# Reshaping a minibinder for bacterial single-stranded DNA-binding protein

The target, bacterial single-stranded DNA-binding protein: MATINQIPMTIMGNIVKDLEPKRTAGGKTVITFRVAQTSSTERNGKWEDGETTFIRCVAYGVLADHMIASGIRKGTRVIVTGRFVQRDWQTETGEKRSSFELNADDIGASIRYATVQIAKANESTAAQPTPQSQPTQPAQPVQQAKDDPWSDAVQDHFAEPQEPAF

The starting binder, 65 residues long: SSEANRRMAETFRQALAIIEANGVSEEDAREMLEQLARILYAQYGSRNPFGYERYYLYLFRRRRQ

In silico complex, binder last:
Amino acid sequence: MATINQIPMTIMGNIVKDLEPKRTAGGKTVITFRVAQTSSTERNGKWEDGETTFIRCVAYGVLADHMIASGIRKGTRVIVTGRFVQRDWQTETGEKRSSFELNADDIGASIRYATVQIAKANESTAAQPTPQSQPTQPAQPVQQAKDDPWSDAVQDHFAEPQEPAF
Amino acid sequence: SSEANRRMAETFRQALAIIEANGVSEEDAREMLEQLARILYAQYGSRNPFGYERYYLYLFRRRRQ
Repeated sequence: MATINQIPMTIMGNIVKDLEPKRTAGGKTVITFRVAQTSSTERNGKWEDGETTFIRCVAYGVLADHMIASGIRKGTRVIVTGRFVQRDWQTETGEKRSSFELNADDIGASIRYATVQIAKANESTAAQPTPQSQPTQPAQPVQQAKDDPWSDAVQDHFAEPQEPAF
Repeated sequence: SSEANRRMAETFRQALAIIEANGVSEEDAREMLEQLARILYAQYGSRNPFGYERYYLYLFRRRRQ
């Protein structure tokens, strides 16, 4: 069956701002973030930067907790795989707006230009120096955090998207 | 290649279905299709064998008539 109302997608690029985790009504961590993807264009045998596209993404639950624990932050190059869904909101004047939002299924730090250390989340002594104080136990459908991490509260007034089933 | 073109076309058709189902404004639909085109063309290393404009025209010329 074709997936209706969502588009499978993988993107790669750099996190635009430091993460601002929030809690859903069910206590799950939610992180809304943007990834800057810059295309490359070959010209005369040399690669040049092309257009930059900003992609709004959201991560929930354990994935979001692990993003924080792993030190993903502004400037981190990431690979995000997930599904685009439509997101609706209203401006301050009541104008309805729509865009795509990538609901992340998984995210990894790109190791093309950096190294990473790997630790299992619940193996032996893997110190969990990251209680992030929100080991989210999502027991209910996703309900948006009141604030969007990316806005000063003026860019995004619509209800938060539902949590994808995993 | 024909496989990349087929995948891109399928992705644009999925986007059209979402946009048509949800009453998206013409301006927002254009921005959504442009964003998708930029993402896909970067991934496939191609300049747009199908042109996002024909999907936009499909949505809005038919509606405006």

The site lies mostly on the target's strands, where hydrophobic I7, M9, I55, F84 and F100 sit alongside polar Q86 and S98 and charged E51 and R97. The binder meets it with helix 1, helix 2 and their connecting loop. Below, target residues are labelled as such, and all others belong to the binder. Every structure and binding effect here is computed, not measured.

## Q to A at position 14, D to P at position 28

Q: Q14 in helix 1 rests on target I7. D28 in helix 2 forms a salt bridge with target R97 and a hydrogen bond to the backbone of target S98. What does replacing both do?

A: It is predicted to diminish binding sharply. A14 only grazes the target, P28 makes neither bond, and the binder shifts, probably for want of that polar anchor.

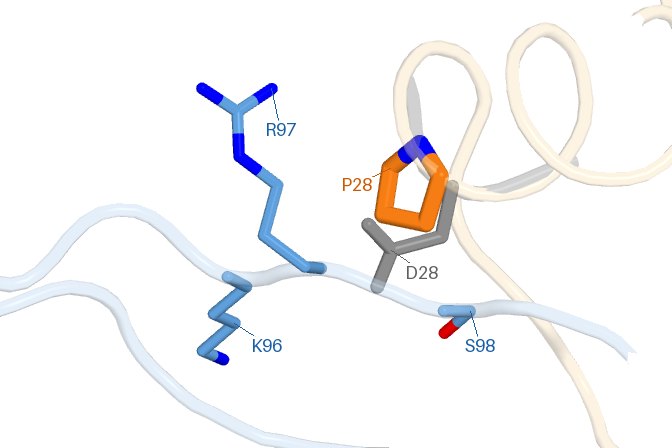
D to P at position 28 near target R97 and S98, with the old binder overlaid on the new pose (old side chain gray, new orange, target residues blue). Here and below, any dashes link polar atoms that lie close in one sampled model; the text counts only contacts that most of the models share.

## A to L at position 15, N to D at position 22, D to K at position 28, R to A at position 38

Q: A15 touches target F100, N22 hydrogen-bonds to target Q86, and D28 and R38 pair with target R97 and E51. How does this variant fare?

A: It is expected to be a much weaker binder, with no reliable placement. Lysine may repel target R97, though any of the changes could contribute.

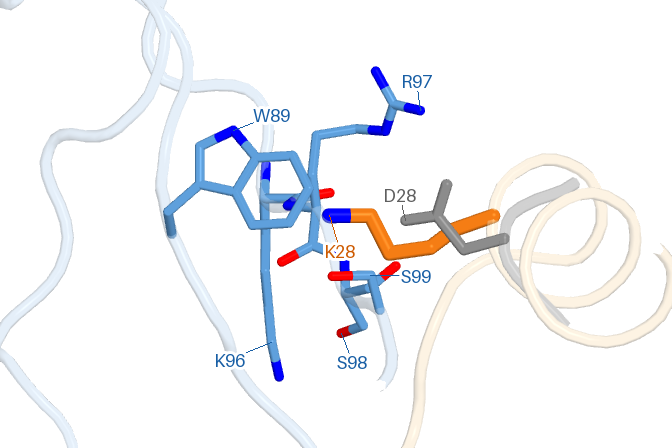
D to K at position 28, overlaid on the earlier pose near target R97 and S98.

## Q to N at position 35, I to T at position 39

Q: In helix 2, Q35 bonds to the backbone of target F54, and I39 lies against target I55 and F84. What comes of smaller side chains?

A: They are predicted to impair binding severely, and no clear pose emerges. Asparagine may fall short, while threonine brings a hydroxyl to a hydrophobic patch.

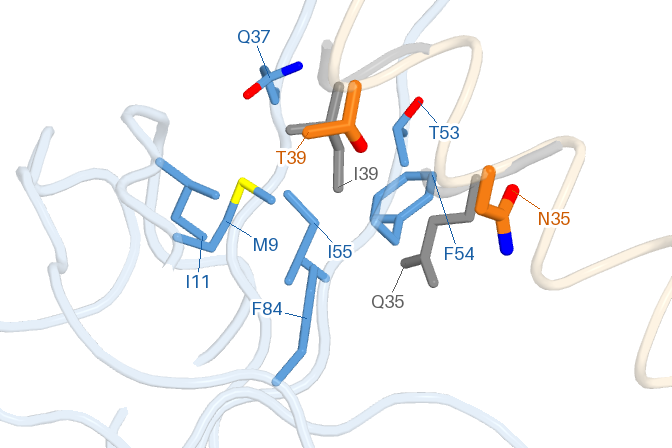
Q to N at position 35 and I to T at position 39, overlaid on the earlier pose near target F54, I55 and F84.

## R to K at position 38, Y to K at position 41

Q: R38 pairs with target E51 and touches target T53, while Y41, also in helix 2, has no steady contact. What do two lysines do?

A: They are predicted to improve binding, and this variant becomes the baseline. K38 touches the same residues without the salt bridge and K41 finds no steady partner, so the contacts do not explain the gain.

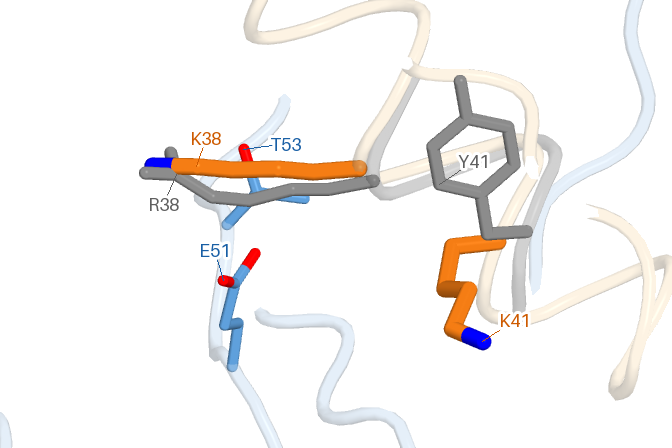
R to K at position 38 and Y to K at position 41, with target E51 and T53.

## D to L at position 28, E to T at position 31, L to R at position 36, A to L at position 42

Q: Along helix 2, D28 and E31 pair with target R97, L36 grazes target M9, and A42 meets target Q37 and S39. What if all four change?

A: A far weaker binder is expected, and its placement is uncertain. Losing both acids and putting a charge near hydrophobic surface are plausible causes.

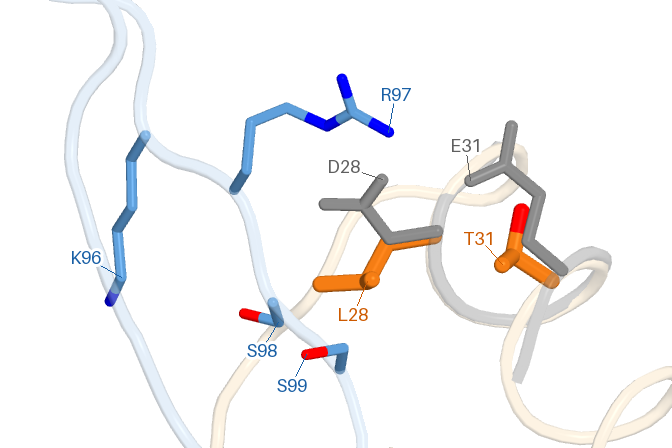
D to L at position 28 and E to T at position 31, overlaid on the earlier pose near target R97.

## V to M at position 24, Q to F at position 35

Q: V24 in the loop touches target S98, and Q35 hydrogen-bonds to target T53 and F54. How do large hydrophobic replacements fare?

A: Here they are predicted to diminish binding greatly. M24 reaches target Q86, and F35 covers target T53, I55, F84 and F100. The binder shifts and I18 leaves target F100, suggesting that these surroundings accommodate the bulk poorly.

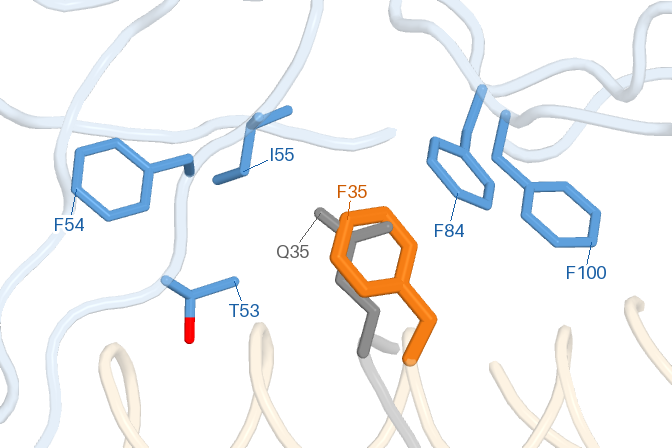
Q to F at position 35, with target T53, I55, F84 and F100.

## V to M at position 24, Y to R at position 58

Q: V24 sits against target S98, while Y58 in helix 3 has no lasting contact. What does this pairing do?

A: It is predicted to impair binding heavily. M24 meets target Q86 and F100, and R58 stays unengaged. A15 and I18 lose target F100 as the pose moves, which may outweigh the new contacts.

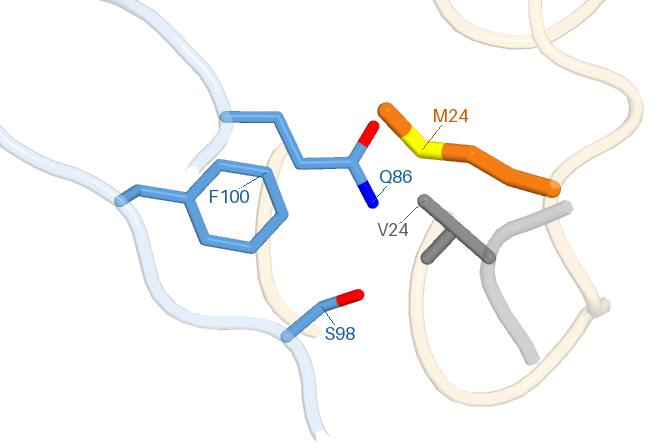
V to M at position 24, with target Q86, S98 and F100.

## K to T at position 38, Q to N at position 43

Q: K38 lies against target E51 and T53, and Q43 in helix 2 bonds to the backbone of target T10. Does shortening them matter?

A: Predicted binding is about the same, so the baseline stays. T38 hydrogen-bonds to target E51 and N43 keeps the backbone bond, so shorter polar groups apparently suffice.

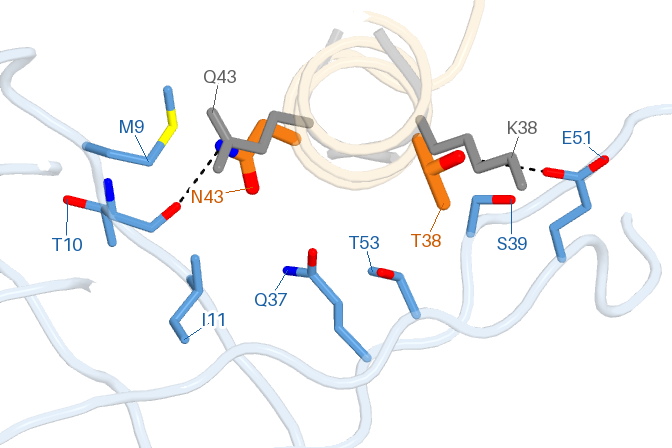
K to T at position 38 and Q to N at position 43, with target T10, E51 and T53.

## Q to F at position 14, D to Q at position 28

Q: Q14 now only skims target I4, Q6, I7 and P8, while D28 holds target R97 and S98. What do a ring and an amide bring?

A: The variant is expected to be a much weaker binder, without a dependable pose. Neutral glutamine cannot form the salt bridge, although the ring may also contribute.

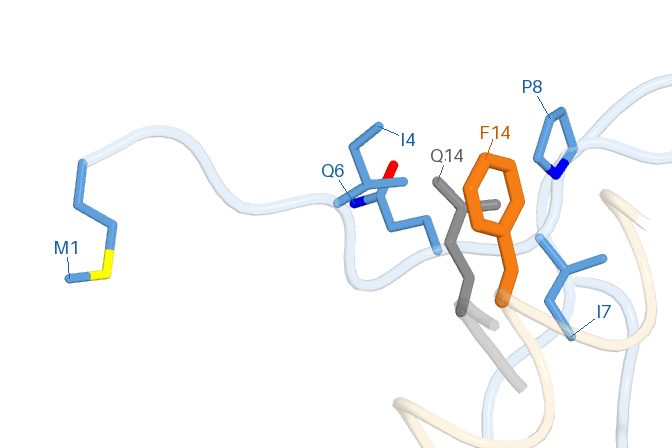
Q to F at position 14, with target I4, Q6, I7 and P8.

## V to M at position 24, S to P at position 25, M to Q at position 32, Q to F at position 35

Q: V24 touches target S98, and neighboring S25 has no steady partner. In helix 2, M32 spans target S98 to F100, and Q35 bonds to target T53 and F54. What happens when they change together?

A: The combination is predicted to boost binding and becomes the baseline. In a shifted pose, M24 meets target Q86, S98 and F100, P25 grazes target K96, Q32 bonds to the backbone of target F100, and F35 covers target T53, I55 and F84. M24 and F35 fare badly as a pair, so P25, Q32 or both appear to make them useful, perhaps by stiffening the loop or securing the strand.

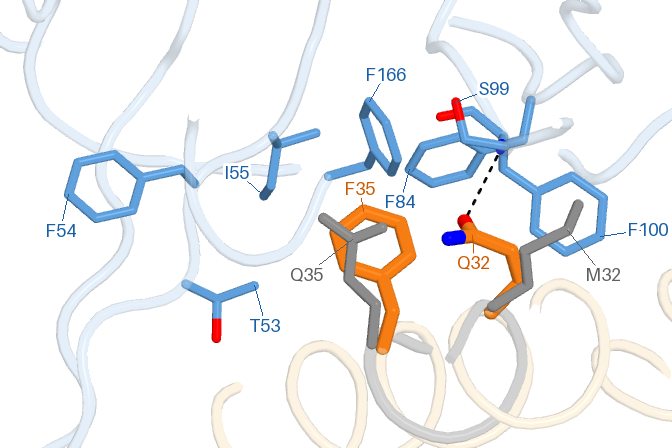
M to Q at position 32 and Q to F at position 35, with target I55, F84 and F100.

## Q to I at position 32, A to Q at position 42

Q: Q32 bonds to the backbone of target F100, and A42 sits against target Q37 and S39. What if polar and nonpolar trade places?

A: This is predicted to diminish binding steeply, leaving the pose unresolved. Isoleucine's side chain cannot hydrogen-bond, and glutamine may crowd position 42.

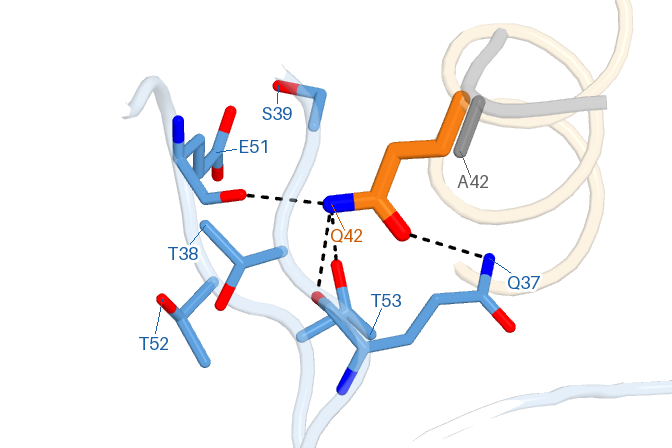
A to Q at position 42, with target Q37 and S39.

## I to V at position 18, I to V at position 19, E to L at position 31, F to G at position 35

Q: I18 and I19 in helix 1 touch target F100, E31 pairs with target R97, and F35 covers target T53, I55 and F84. How does binding respond?

A: A far weaker binder is expected, with no trustworthy placement. Lost hydrophobic bulk, a lost salt bridge and glycine's flexibility could each matter.

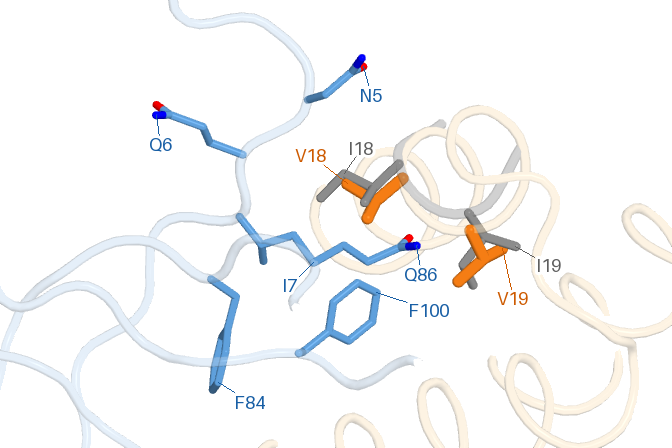
I to V at positions 18 and 19, overlaid on the earlier pose near target I7 and F100.

## N to Q at position 22, I to M at position 39

Q: N22 touches target Q86, and I39 rests on target I55 and F84. What about longer side chains of similar chemistry?

A: They are predicted to impair binding greatly, and no settled pose results. With threonine also in a poor variant, position 39 may need isoleucine's shape, though neither variant isolates it.

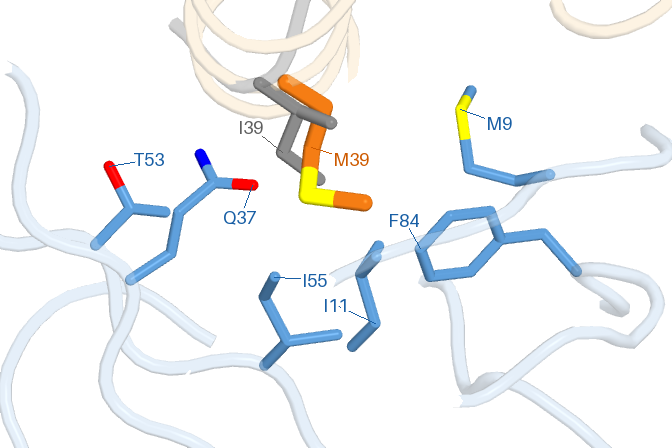
I to M at position 39, overlaid on the earlier pose near target I55 and F84.

## E to D at position 26, E to Q at position 53

Q: Neither E26 in helix 2 nor E53 in helix 3 steadily touches the target. Does changing them matter?

A: This variant is expected to be a stronger binder and becomes the baseline. Neither new residue makes steady contact, but Q14 meets target I7, M24 adds target S99, and the G23 backbone bonds to target K96. The effect is presumably indirect.

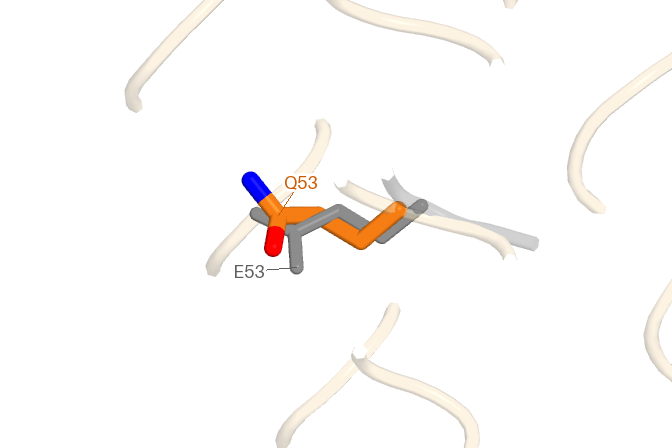
E to Q at position 53, with no target residue near enough to draw.

## P to T at position 25, Q to M at position 32

Q: P25 now leans on target K96, and Q32 bonds to the backbone of target F100. What follows from replacing them?

A: The changes are predicted to diminish binding markedly. T25 loses contact, M32 touches target S99 and F100 without the bond, and the binder shifts. This supports the idea that P25, Q32 or both hold the pose.

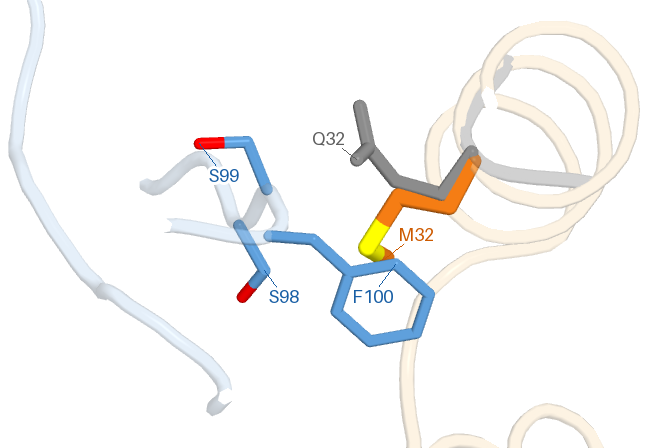
Q to M at position 32 near target S99 and F100, with the old binder overlaid on the new pose.

## D to T at position 28, F to I at position 35

Q: D28 bonds to target R97 and S98, and F35 lies over target T53, I55 and F84. How do branched replacements fare?

A: A much weaker binder is expected, with no convincing pose. Losing both the charge and the ring probably loosens two footholds of helix 2.

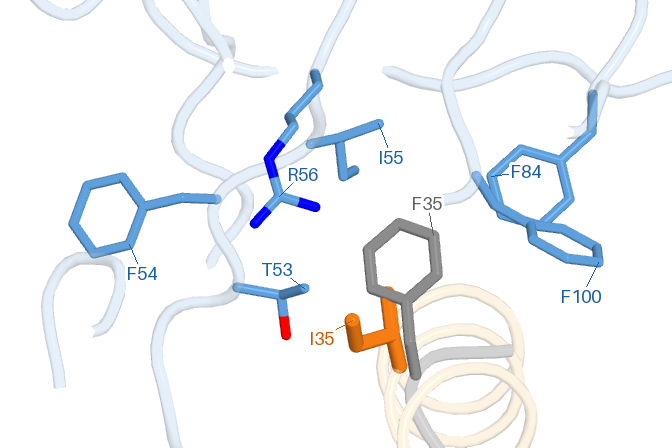
F to I at position 35, with target T53, I55 and F84.

## M to R at position 24, P to T at position 25, Q to M at position 32, K to R at position 38

Q: M24, P25 and Q32 together cover target Q86, K96 and S98 to F100, while K38 skims target Q37, E51 and T53. What does this set do?

A: It is predicted to impair binding severely. R24 bonds to target Q86 and pairs with target D88, but T25 disengages, M32 lacks the backbone bond, and R38 only brushes target T53. The new salt bridge apparently cannot offset a shift that takes A15 and I18 off target F100.

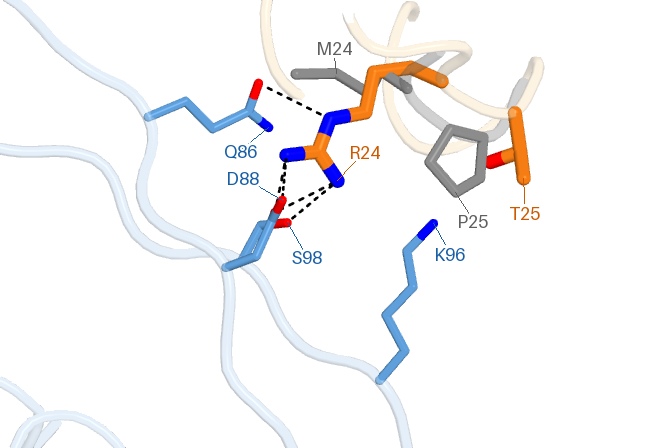
M to R at position 24 and P to T at position 25 near target Q86, D88 and K96, with the old binder overlaid on the new pose.

## M to A at position 24, D to E at position 28

Q: M24 spans target Q86 and S98 to F100, and D28 bonds to target R97 and S98. What if one shrinks and the other lengthens?

A: The variant is expected to be a far weaker binder and cannot be placed reliably. The charge survives, so lost methionine contacts, glutamate's extra length or both may be responsible.

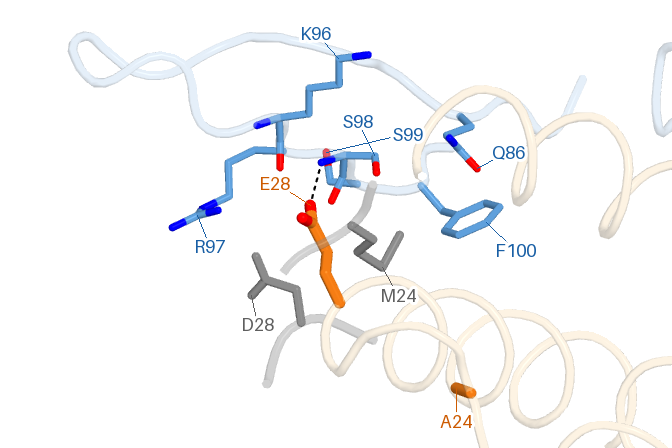
M to A at position 24 and D to E at position 28, with target Q86, R97, S98 and F100.

## What this target wants from a binder

The best design overall: SSEANRRMAETFRQALAIIEANGMPDEDAREQLEFLAKILKAQYGSRNPFGYQRYYLYLFRRRRQ

It is expected to be a far stronger binder than the start, and carries forward M24, P25, D26, Q32, F35, K38, K41 and Q53.

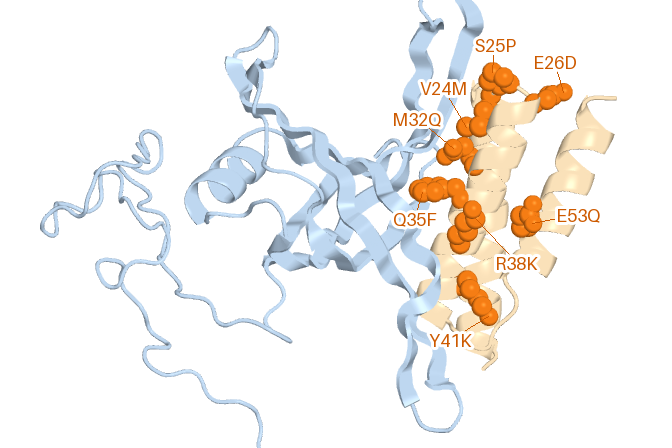
The final complex, with the target pale blue, the binder pale orange and side chains that differ from the start as orange spheres.

The predictions favor hydrophobic cover for the target's strands: A15, I18, I19, M24 and L36 around target F100, and F35 and I39 over target I55 and F84. The bulky M24 and F35 are favored only in designs that also have the rigid P25 and hydrogen-bonding Q32.

Around this core they favor polar anchors: aspartate at position 28 for target R97 and S98, and amides at positions 32 and 43 for the target's backbone. Position 38 appears to accept lysine or threonine, without needing a salt bridge.

They disfavor replacing D28 or I39, enlarging A42, and trimming the hydrophobic core. Because every variant combines changes, each of these single-position preferences remains an inference.